A lone arginine stands out among the loops of this site on Methanocella protoporphyrinogen oxidase. The site also includes a helical stretch that runs from hydrophobic residues to charged ones. Every structure and effect described here is predicted, and none rests on a binding measurement.

Target sequence: MKALVVYGTRGGATTAIAEEIGKTLSAEGFESVVKNASDLRDVKVEDYDLFVVGSSVYAGMWSGKAKGFLKKNQKMLASKKVALFSSGLAGSDPAQADAAKQSIEKTAAQFPAIKPVALAYFGGVVNFDSPNILAKIMANAMKADFEKKGIDTSKPVDQRDWEAIRQWAKDVAVKAR

Starting minibinder, 68 residues: PSATERFWNRWVVAALEKNLATAEKLIRELEALRRRKGKLSDKEQQDYDDLLFMRALFKARIAEVRAS

A model of the two together, with the target as the first chain:
Amino acid sequence: MKALVVYGTRGGATTAIAEEIGKTLSAEGFESVVKNASDLRDVKVEDYDLFVVGSSVYAGMWSGKAKGFLKKNQKMLASKKVALFSSGLAGSDPAQADAAKQSIEKTAAQFPAIKPVALAYFGGVVNFDSPNILAKIMANAMKADFEKKGIDTSKPVDQRDWEAIRQWAKDVAVKAR
Amino acid sequence: PSATERFWNRWVVAALEKNLATAEKLIRELEALRRRKGKLSDKEQQDYDDLLFMRALFKARIAEVRAS
């Protein structure tokens, strides 16, 4: 079975999540390919059985490239196994667990022909020195809130839970079969 | 509010106001660009939408902190 992992990112943290999902699916017996949503020119998407599509989230919004992939391929994906994930700070905060769940459900609801087998909202990375100006603006606007909470802001705040990410990918592999 | 709470509130608002001002500057630049070109490229439009969202978020957070 072939799996395509497609991701959109603004700050780069989602790339590593997508790669770990791809590695986990390969370990579960899938032929896995991981692609940035902006770089799909050489991919025959119809050849895949499982699609894992995710994006970094800035205030509840996926990247346009990741949403564009789902919109463009919605009819084909309606007959395929699809799992969706978001990555952002709400994914690492238990107090925001309901908001994180609602966020990914709202994204999925934009594509009603697609019936995802799994949804997830993972933690993200806040990099105060990001080369991406928009990511840097967002990060530095949040910096004082982190400092108020006593979080070390002298280095990036990385709240990705790699065990949860790997376990979710294993669960997706089971549901895809 | 205690002196400690007033310090953190000022600190949080100052960070938000600085980054709101930067976001507003970039919004104005993209709006001027759209007037010159007629429409934004896909990347420029994504940046514009992200900046509009950031403006609203930072304004809401400032208001929340000032009301606390």

The binder's first helix lies along target residues Ile137 to Lys148. Its second covers the target's Leu134 and Met138 and reaches that arginine, Arg10. This starting sequence is the first lead.

## Design 1: position 51

As long as Leu51Phe is included, the binder is predicted to fall far short of the current lead. Leu51, on the second helix, rests against target Leu134, whereas the variant has no reliable placement. An aromatic ring may be too bulky here.

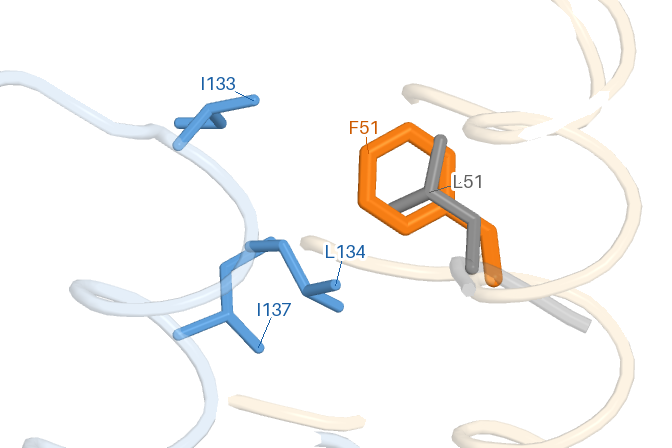
Leu51Phe, with the old side chain gray, the new one orange, and target Ile133, Leu134 and Ile137 blue. Throughout, dashed lines are the polar contacts of just the one model drawn; only those that persist from model to model count as bonds in the text.

## Design 2: positions 12, 19 and 57

For Val12Ile/Asn19Ile/Leu57Val, the computed verdict is detrimental. Position 12 leaves target Ala144 and Asp145, position 19 trades target Asn140 for Met138, and position 57 moves from target Met138 to Met61. The binder shifts, and its Trp8 and Trp11 lose packing, which may outweigh new contact with target Ile133.

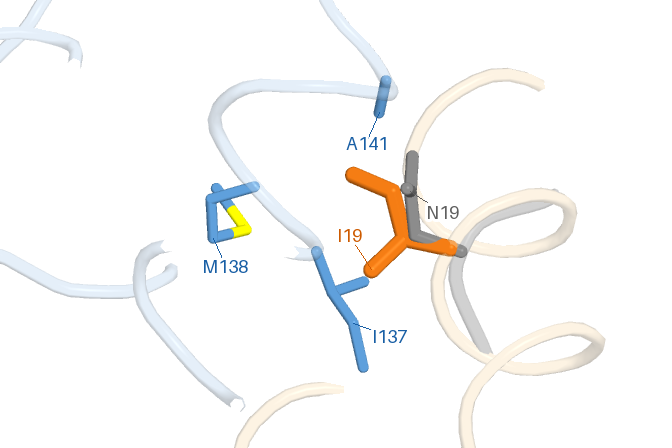
Asn19Ile near target Ile137, Met138 and Ala141, with the old binder overlaid on the new pose.

## Design 3: positions 12 and 46

Set Val12Lys/Gln46Asn against the current lead, and the variant is expected to bind far more weakly. In the lead, Val12 touches target Ala144 and Asp145, and Gln46 meets target Ser63. No dependable complex emerges to show which replacement does the damage.

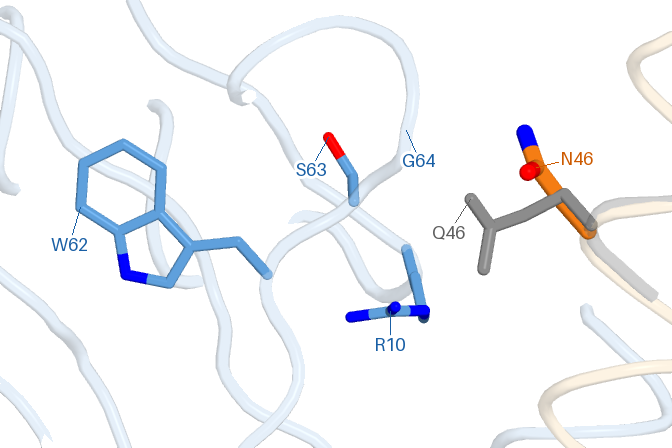
Gln46Asn, overlaid on the earlier pose, near target Arg10, Ser63 and Gly64.

## Design 4: positions 26 and 47

Following Leu26Ile/Asp47Ile, the binder is predicted to hold the target less tightly. Position 26 only grazes the target either way, while position 47 loses contact with target Leu134. Binder Asp50 also loses its salt bridge to target Arg10, a plausible part of the cost.

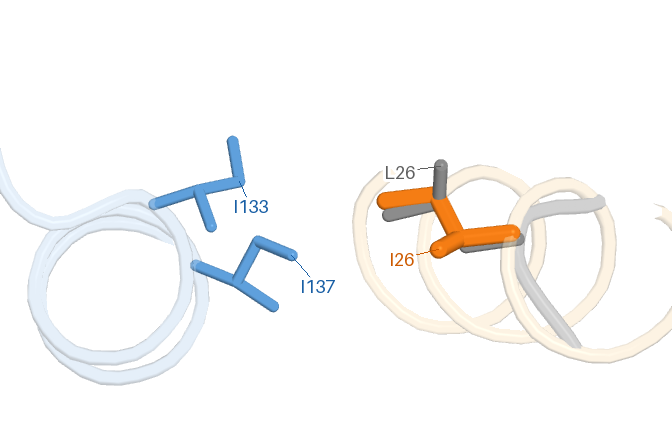
Leu26Ile beside target Ile133 and Ile137, with the old binder overlaid on the new pose.

## Design 5: positions 8 and 19

When Trp8Lys/Asn19Phe is applied, modelled binding weakens sharply. Trp8 lies against target Glu147 and Lys148 in the lead, and Asn19 against target Asn140 and Ala141. The variant's position is uncertain, so lost aromatic packing at 8 and crowding at 19 are only possible causes.

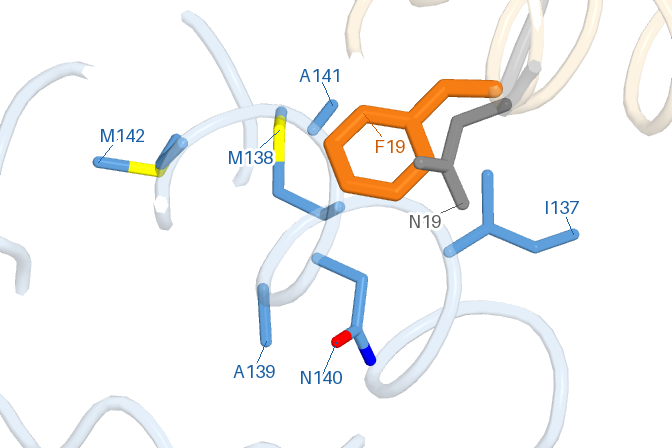
Asn19Phe, overlaid on the earlier pose, beside target Ile137 through Met142.

## Design 6: position 50

The prediction suggests that Asp50Glu enhances recognition of the target. Glutamate keeps the salt bridge to target Arg10 and adds packing against target Met61 and Leu134. Its extra methylene probably provides the reach to do both. Nearby, binder Asp49 picks up target Met61, and binder Met54 exchanges target Tyr58 for Ala59. This design becomes the current lead.

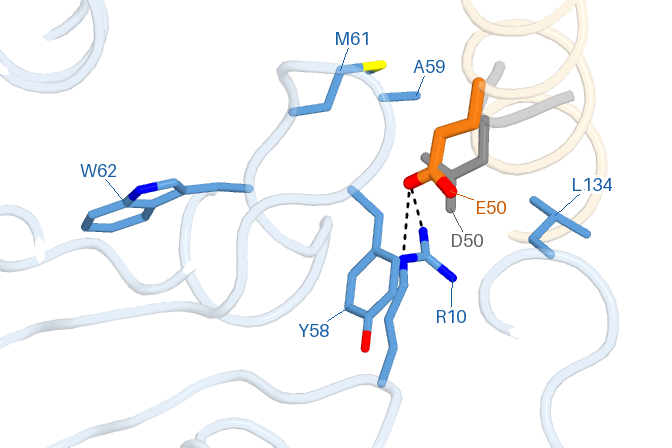
Asp50Glu among target Arg10, Tyr58, Met61 and Leu134.

## Design 7: positions 9, 47 and 57

With Asn9Ser/Asp47Asn/Leu57Met included, the binder is expected to trail the current lead badly. In the lead, Asn9 merely brushes target Lys148, while Asp47 and Leu57 meet target Leu134 and Met138, respectively. The variant finds no convincing arrangement, and these contacts do not explain so large a loss.

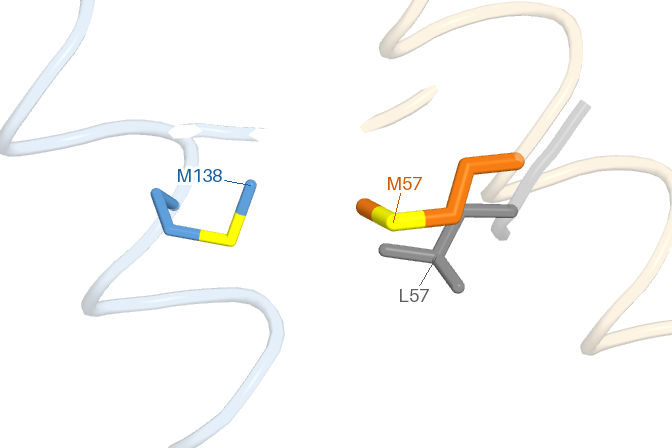
Leu57Met next to target Met138.

## Design 8: positions 16, 19 and 26

The predicted verdict on Leu16Val/Asn19Ser/Leu26Phe is unfavorable. The binder sits differently: position 16 moves from target Ala141 to Ala59, and the formerly peripheral position 26 engages target Lys136, Ile137 and Asn140. Ser19 lacks the hydrogen bond that Asn19 makes to the backbone of target Asn140, a bond that may help align the first helix.

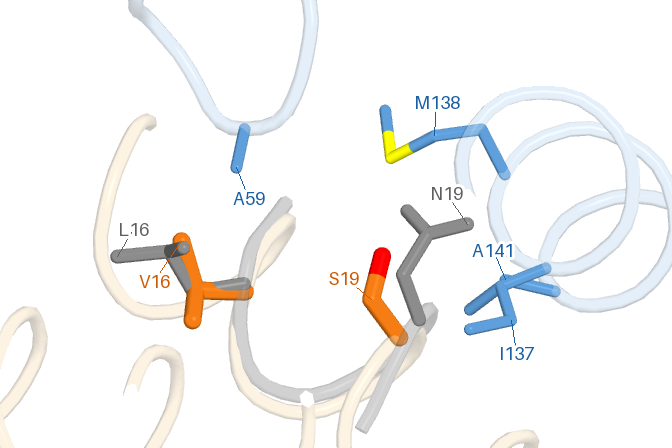
Asn19Ser and Leu16Val with target Ala59, Ile137, Met138 and Ala141, the old binder overlaid on the new pose.

## Design 9: positions 16 and 47

Compared with the current lead, Leu16Gln/Asp47Met has much weaker computed binding. The lead's Leu16 covers target Ala141 and its Asp47 touches target Leu134, but the variant cannot be placed with confidence. Polar glutamine may suit the alanine's methyl group poorly, although its effect is not isolated.

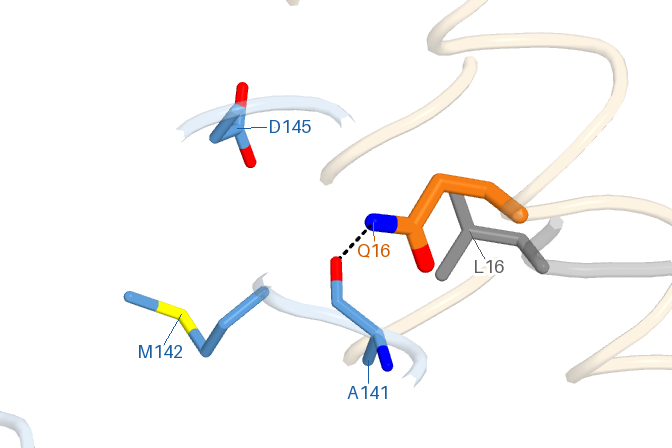
Leu16Gln facing target Ala141, Met142 and Asp145.

## Design 10: positions 12 and 61

After Val12Tyr/Arg61His, the binder is expected to bind far less tightly. Both original residues meet target Asp145, Val12 through packing and Arg61 through a salt bridge. Histidine, shorter and mostly neutral, is unlikely to keep that bridge, though the new geometry is unresolved.

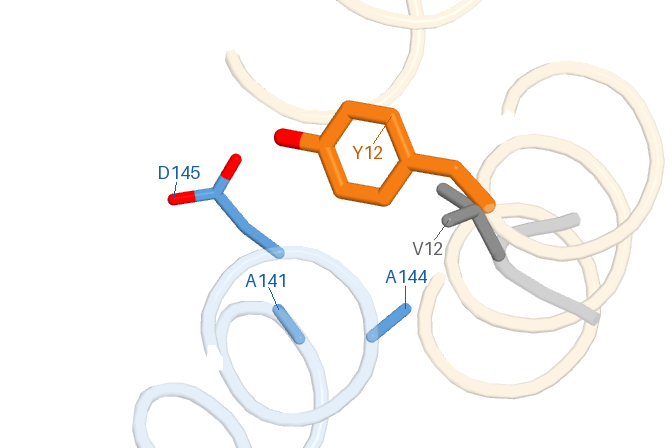
Val12Tyr near target Ala141, Ala144 and Asp145.

## Design 11: positions 50 and 66

When Glu50Leu/Arg66Lys is applied, predicted binding drops steeply, leaving no clear bound arrangement. Leucine cannot reproduce the salt bridge from Glu50 to target Arg10. Binder Arg66 makes no lasting target contact, so position 50 is the likelier cause.

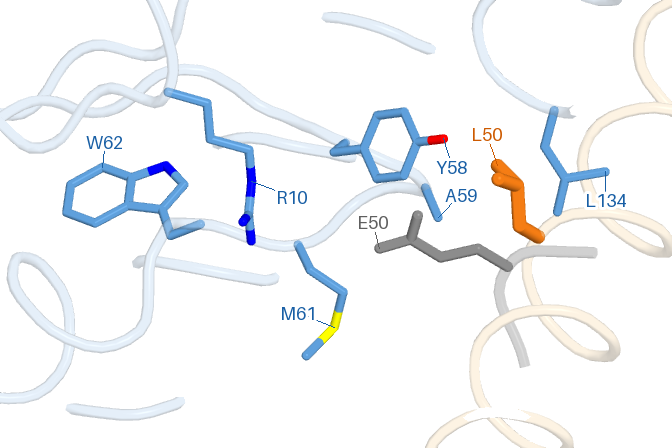
Glu50Leu among target Arg10, Met61 and Leu134.

## Design 12: position 50

Modelling suggests that Glu50Leu alone greatly hinders recognition of the target. The complex is again poorly defined, so the replacement at 66 is not needed for the loss. In this background, the charge pairing with target Arg10 appears to matter more than extra hydrophobicity beside target Met61 and Leu134.

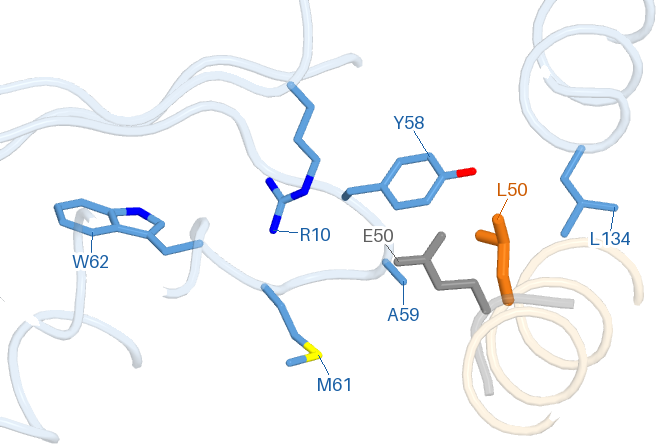
Glu50Leu with target Arg10, Tyr58, Met61 and Leu134.

## Design 13: positions 12, 50 and 53

As long as Val12Arg/Glu50Leu/Phe53Ala is included, the binder is predicted to outbind the current lead by a wide margin. Arg12 keeps contact with target Ala144 and forms a salt bridge to target Asp145, despite the like charge of target Lys148 nearby. Leu50 nestles among target Arg10, Tyr58, Met61 and Leu134. Ala53 touches target Met61, whereas Phe53 lies on target Ala59 and Gly60.

Binder Asp47 now supplies the salt bridge to target Arg10. That handover, perhaps helped by the room left at 53, could explain why leucine works here but not alone. No single replacement can take the credit, and all three pass into the current lead.

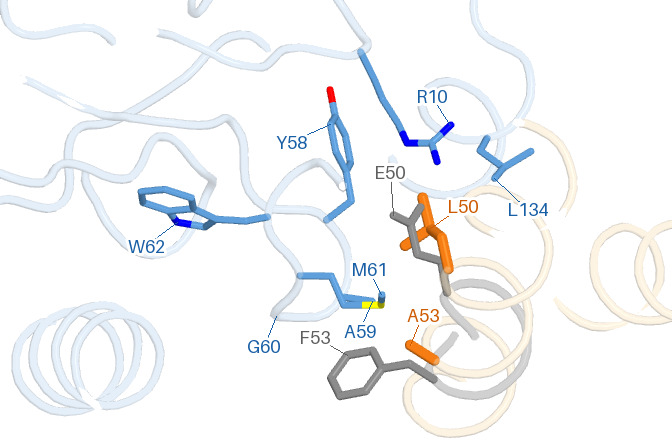
Glu50Leu and Phe53Ala beside target Arg10, Tyr58 through Trp62, and Leu134.

## Design 14: positions 26 and 53

For Leu26Phe/Ala53Leu, the computed verdict is strongly detrimental. In the lead, Leu26 skims target Ile133, Leu134 and Ile137, and Ala53 sits against target Met61. Both replacements add bulk, which suggests crowding, but there is no trustworthy structure to confirm it.

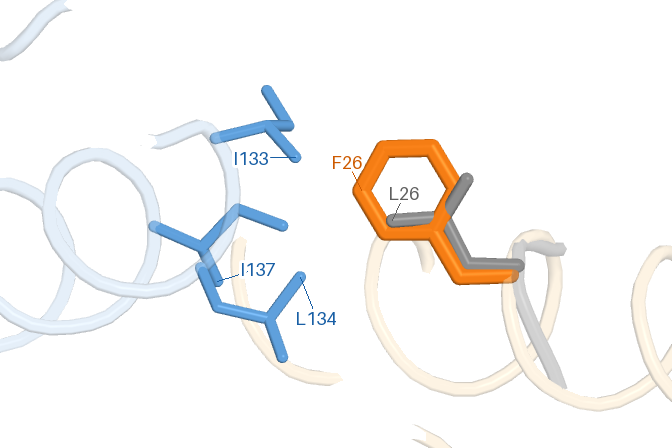
Leu26Phe, overlaid on the earlier pose, near target Ile133, Leu134 and Ile137.

## Design 15: positions 22 and 46

Set Thr22Lys/Gln46Asp against the current lead, and the variant is predicted to bind more tightly. Lys22 meets target Ile137, just as threonine does. Where Gln46 simply touches target Gly64, Asp46 hydrogen-bonds to its backbone and engages target Arg10 through both a salt bridge and a backbone hydrogen bond. These polar contacts may explain the gain, though neither replacement is tested alone. Both join the current lead.

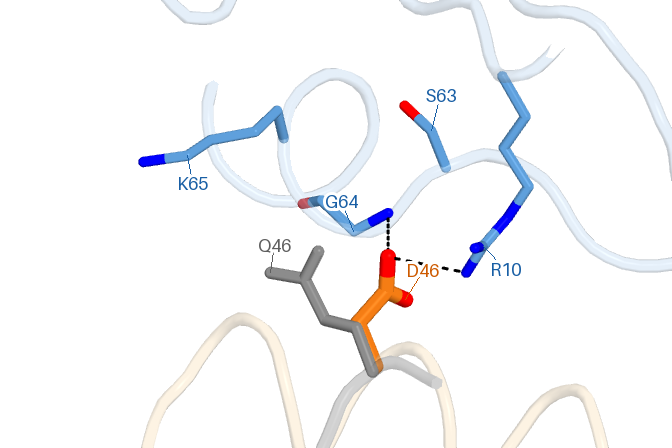
Gln46Asp with target Arg10, Ser63, Gly64 and Lys65.

## Design 16: positions 12, 47 and 50

Following Arg12Ile/Asp47Thr/Leu50Ile, the binder is expected to bind less tightly. Ile12 and Thr47 still touch the target but give up the salt bridges to its Asp145 and Arg10, respectively. Ile50 trades target Tyr58 for Met61, and binder Asp46 loses its backbone hydrogen bond with target Arg10. The remaining packing apparently cannot make up for the lost polar contacts.

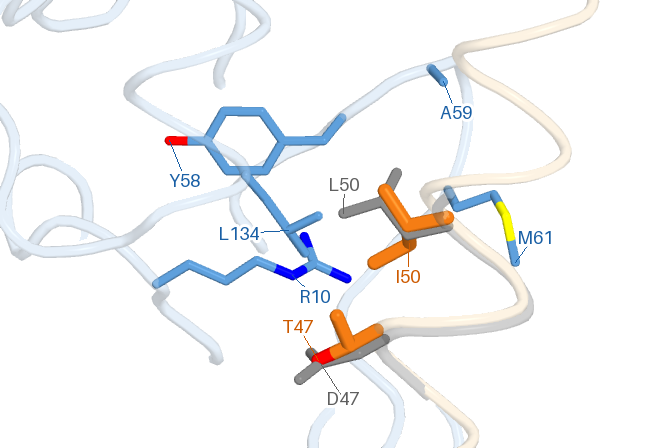
Leu50Ile and Asp47Thr near target Arg10, Tyr58, Met61 and Leu134.

## Design 17: position 58

When Phe58Lys is applied, modelled binding weakens severely. Phe58 covers target Ile137, Met138, Ala141 and Met142, while the lysine variant has no settled placement. The likely cost is exchanging a broad ring for a charge on a nonpolar surface.

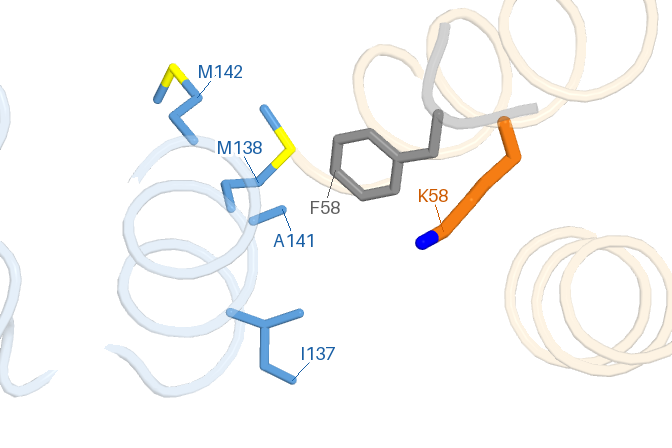
Phe58Lys facing target Ile137, Met138, Ala141 and Met142.

## The overall lead

Design 15 is the best of the series and is predicted to bind far better than the start. It carries Val12Arg/Thr22Lys/Gln46Asp/Asp50Leu/Phe53Ala.

Final sequence: PSATERFWNRWRVAALEKNLAKAEKLIRELEALRRRKGKLSDKEQDDYDLLLAMRALFKARIAEVRAS

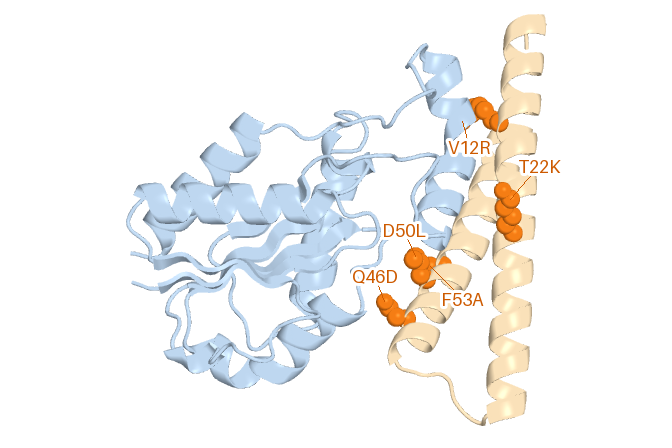
The whole final complex, with the target pale blue, the binder pale orange, and side chains that differ from the start as orange spheres.

## What this target wants

The predictions favor a hydrophobic center with charge pairs at either end. In the center, binder Leu51, Met54, Leu57 and Phe58 cover the target's nonpolar face from Leu134 to Met142. At one end, target Arg10 has an acidic partner in every lead, finally binder Asp46 and Asp47, with leucine at 50 and a small alanine at 53 alongside. At the other, binder Arg12 pairs with target Asp145. Every lead also keeps the first helix's Trp8, Trp11, Leu16 and Asn19, though none is tested individually.

The clearest things to avoid are phenylalanine at 51, lysine at 58, and removing the acid at 50 without another partner for target Arg10. Replacements are best judged in context, since leucine at 50 is strongly disfavored alone yet belongs to the best predicted binder.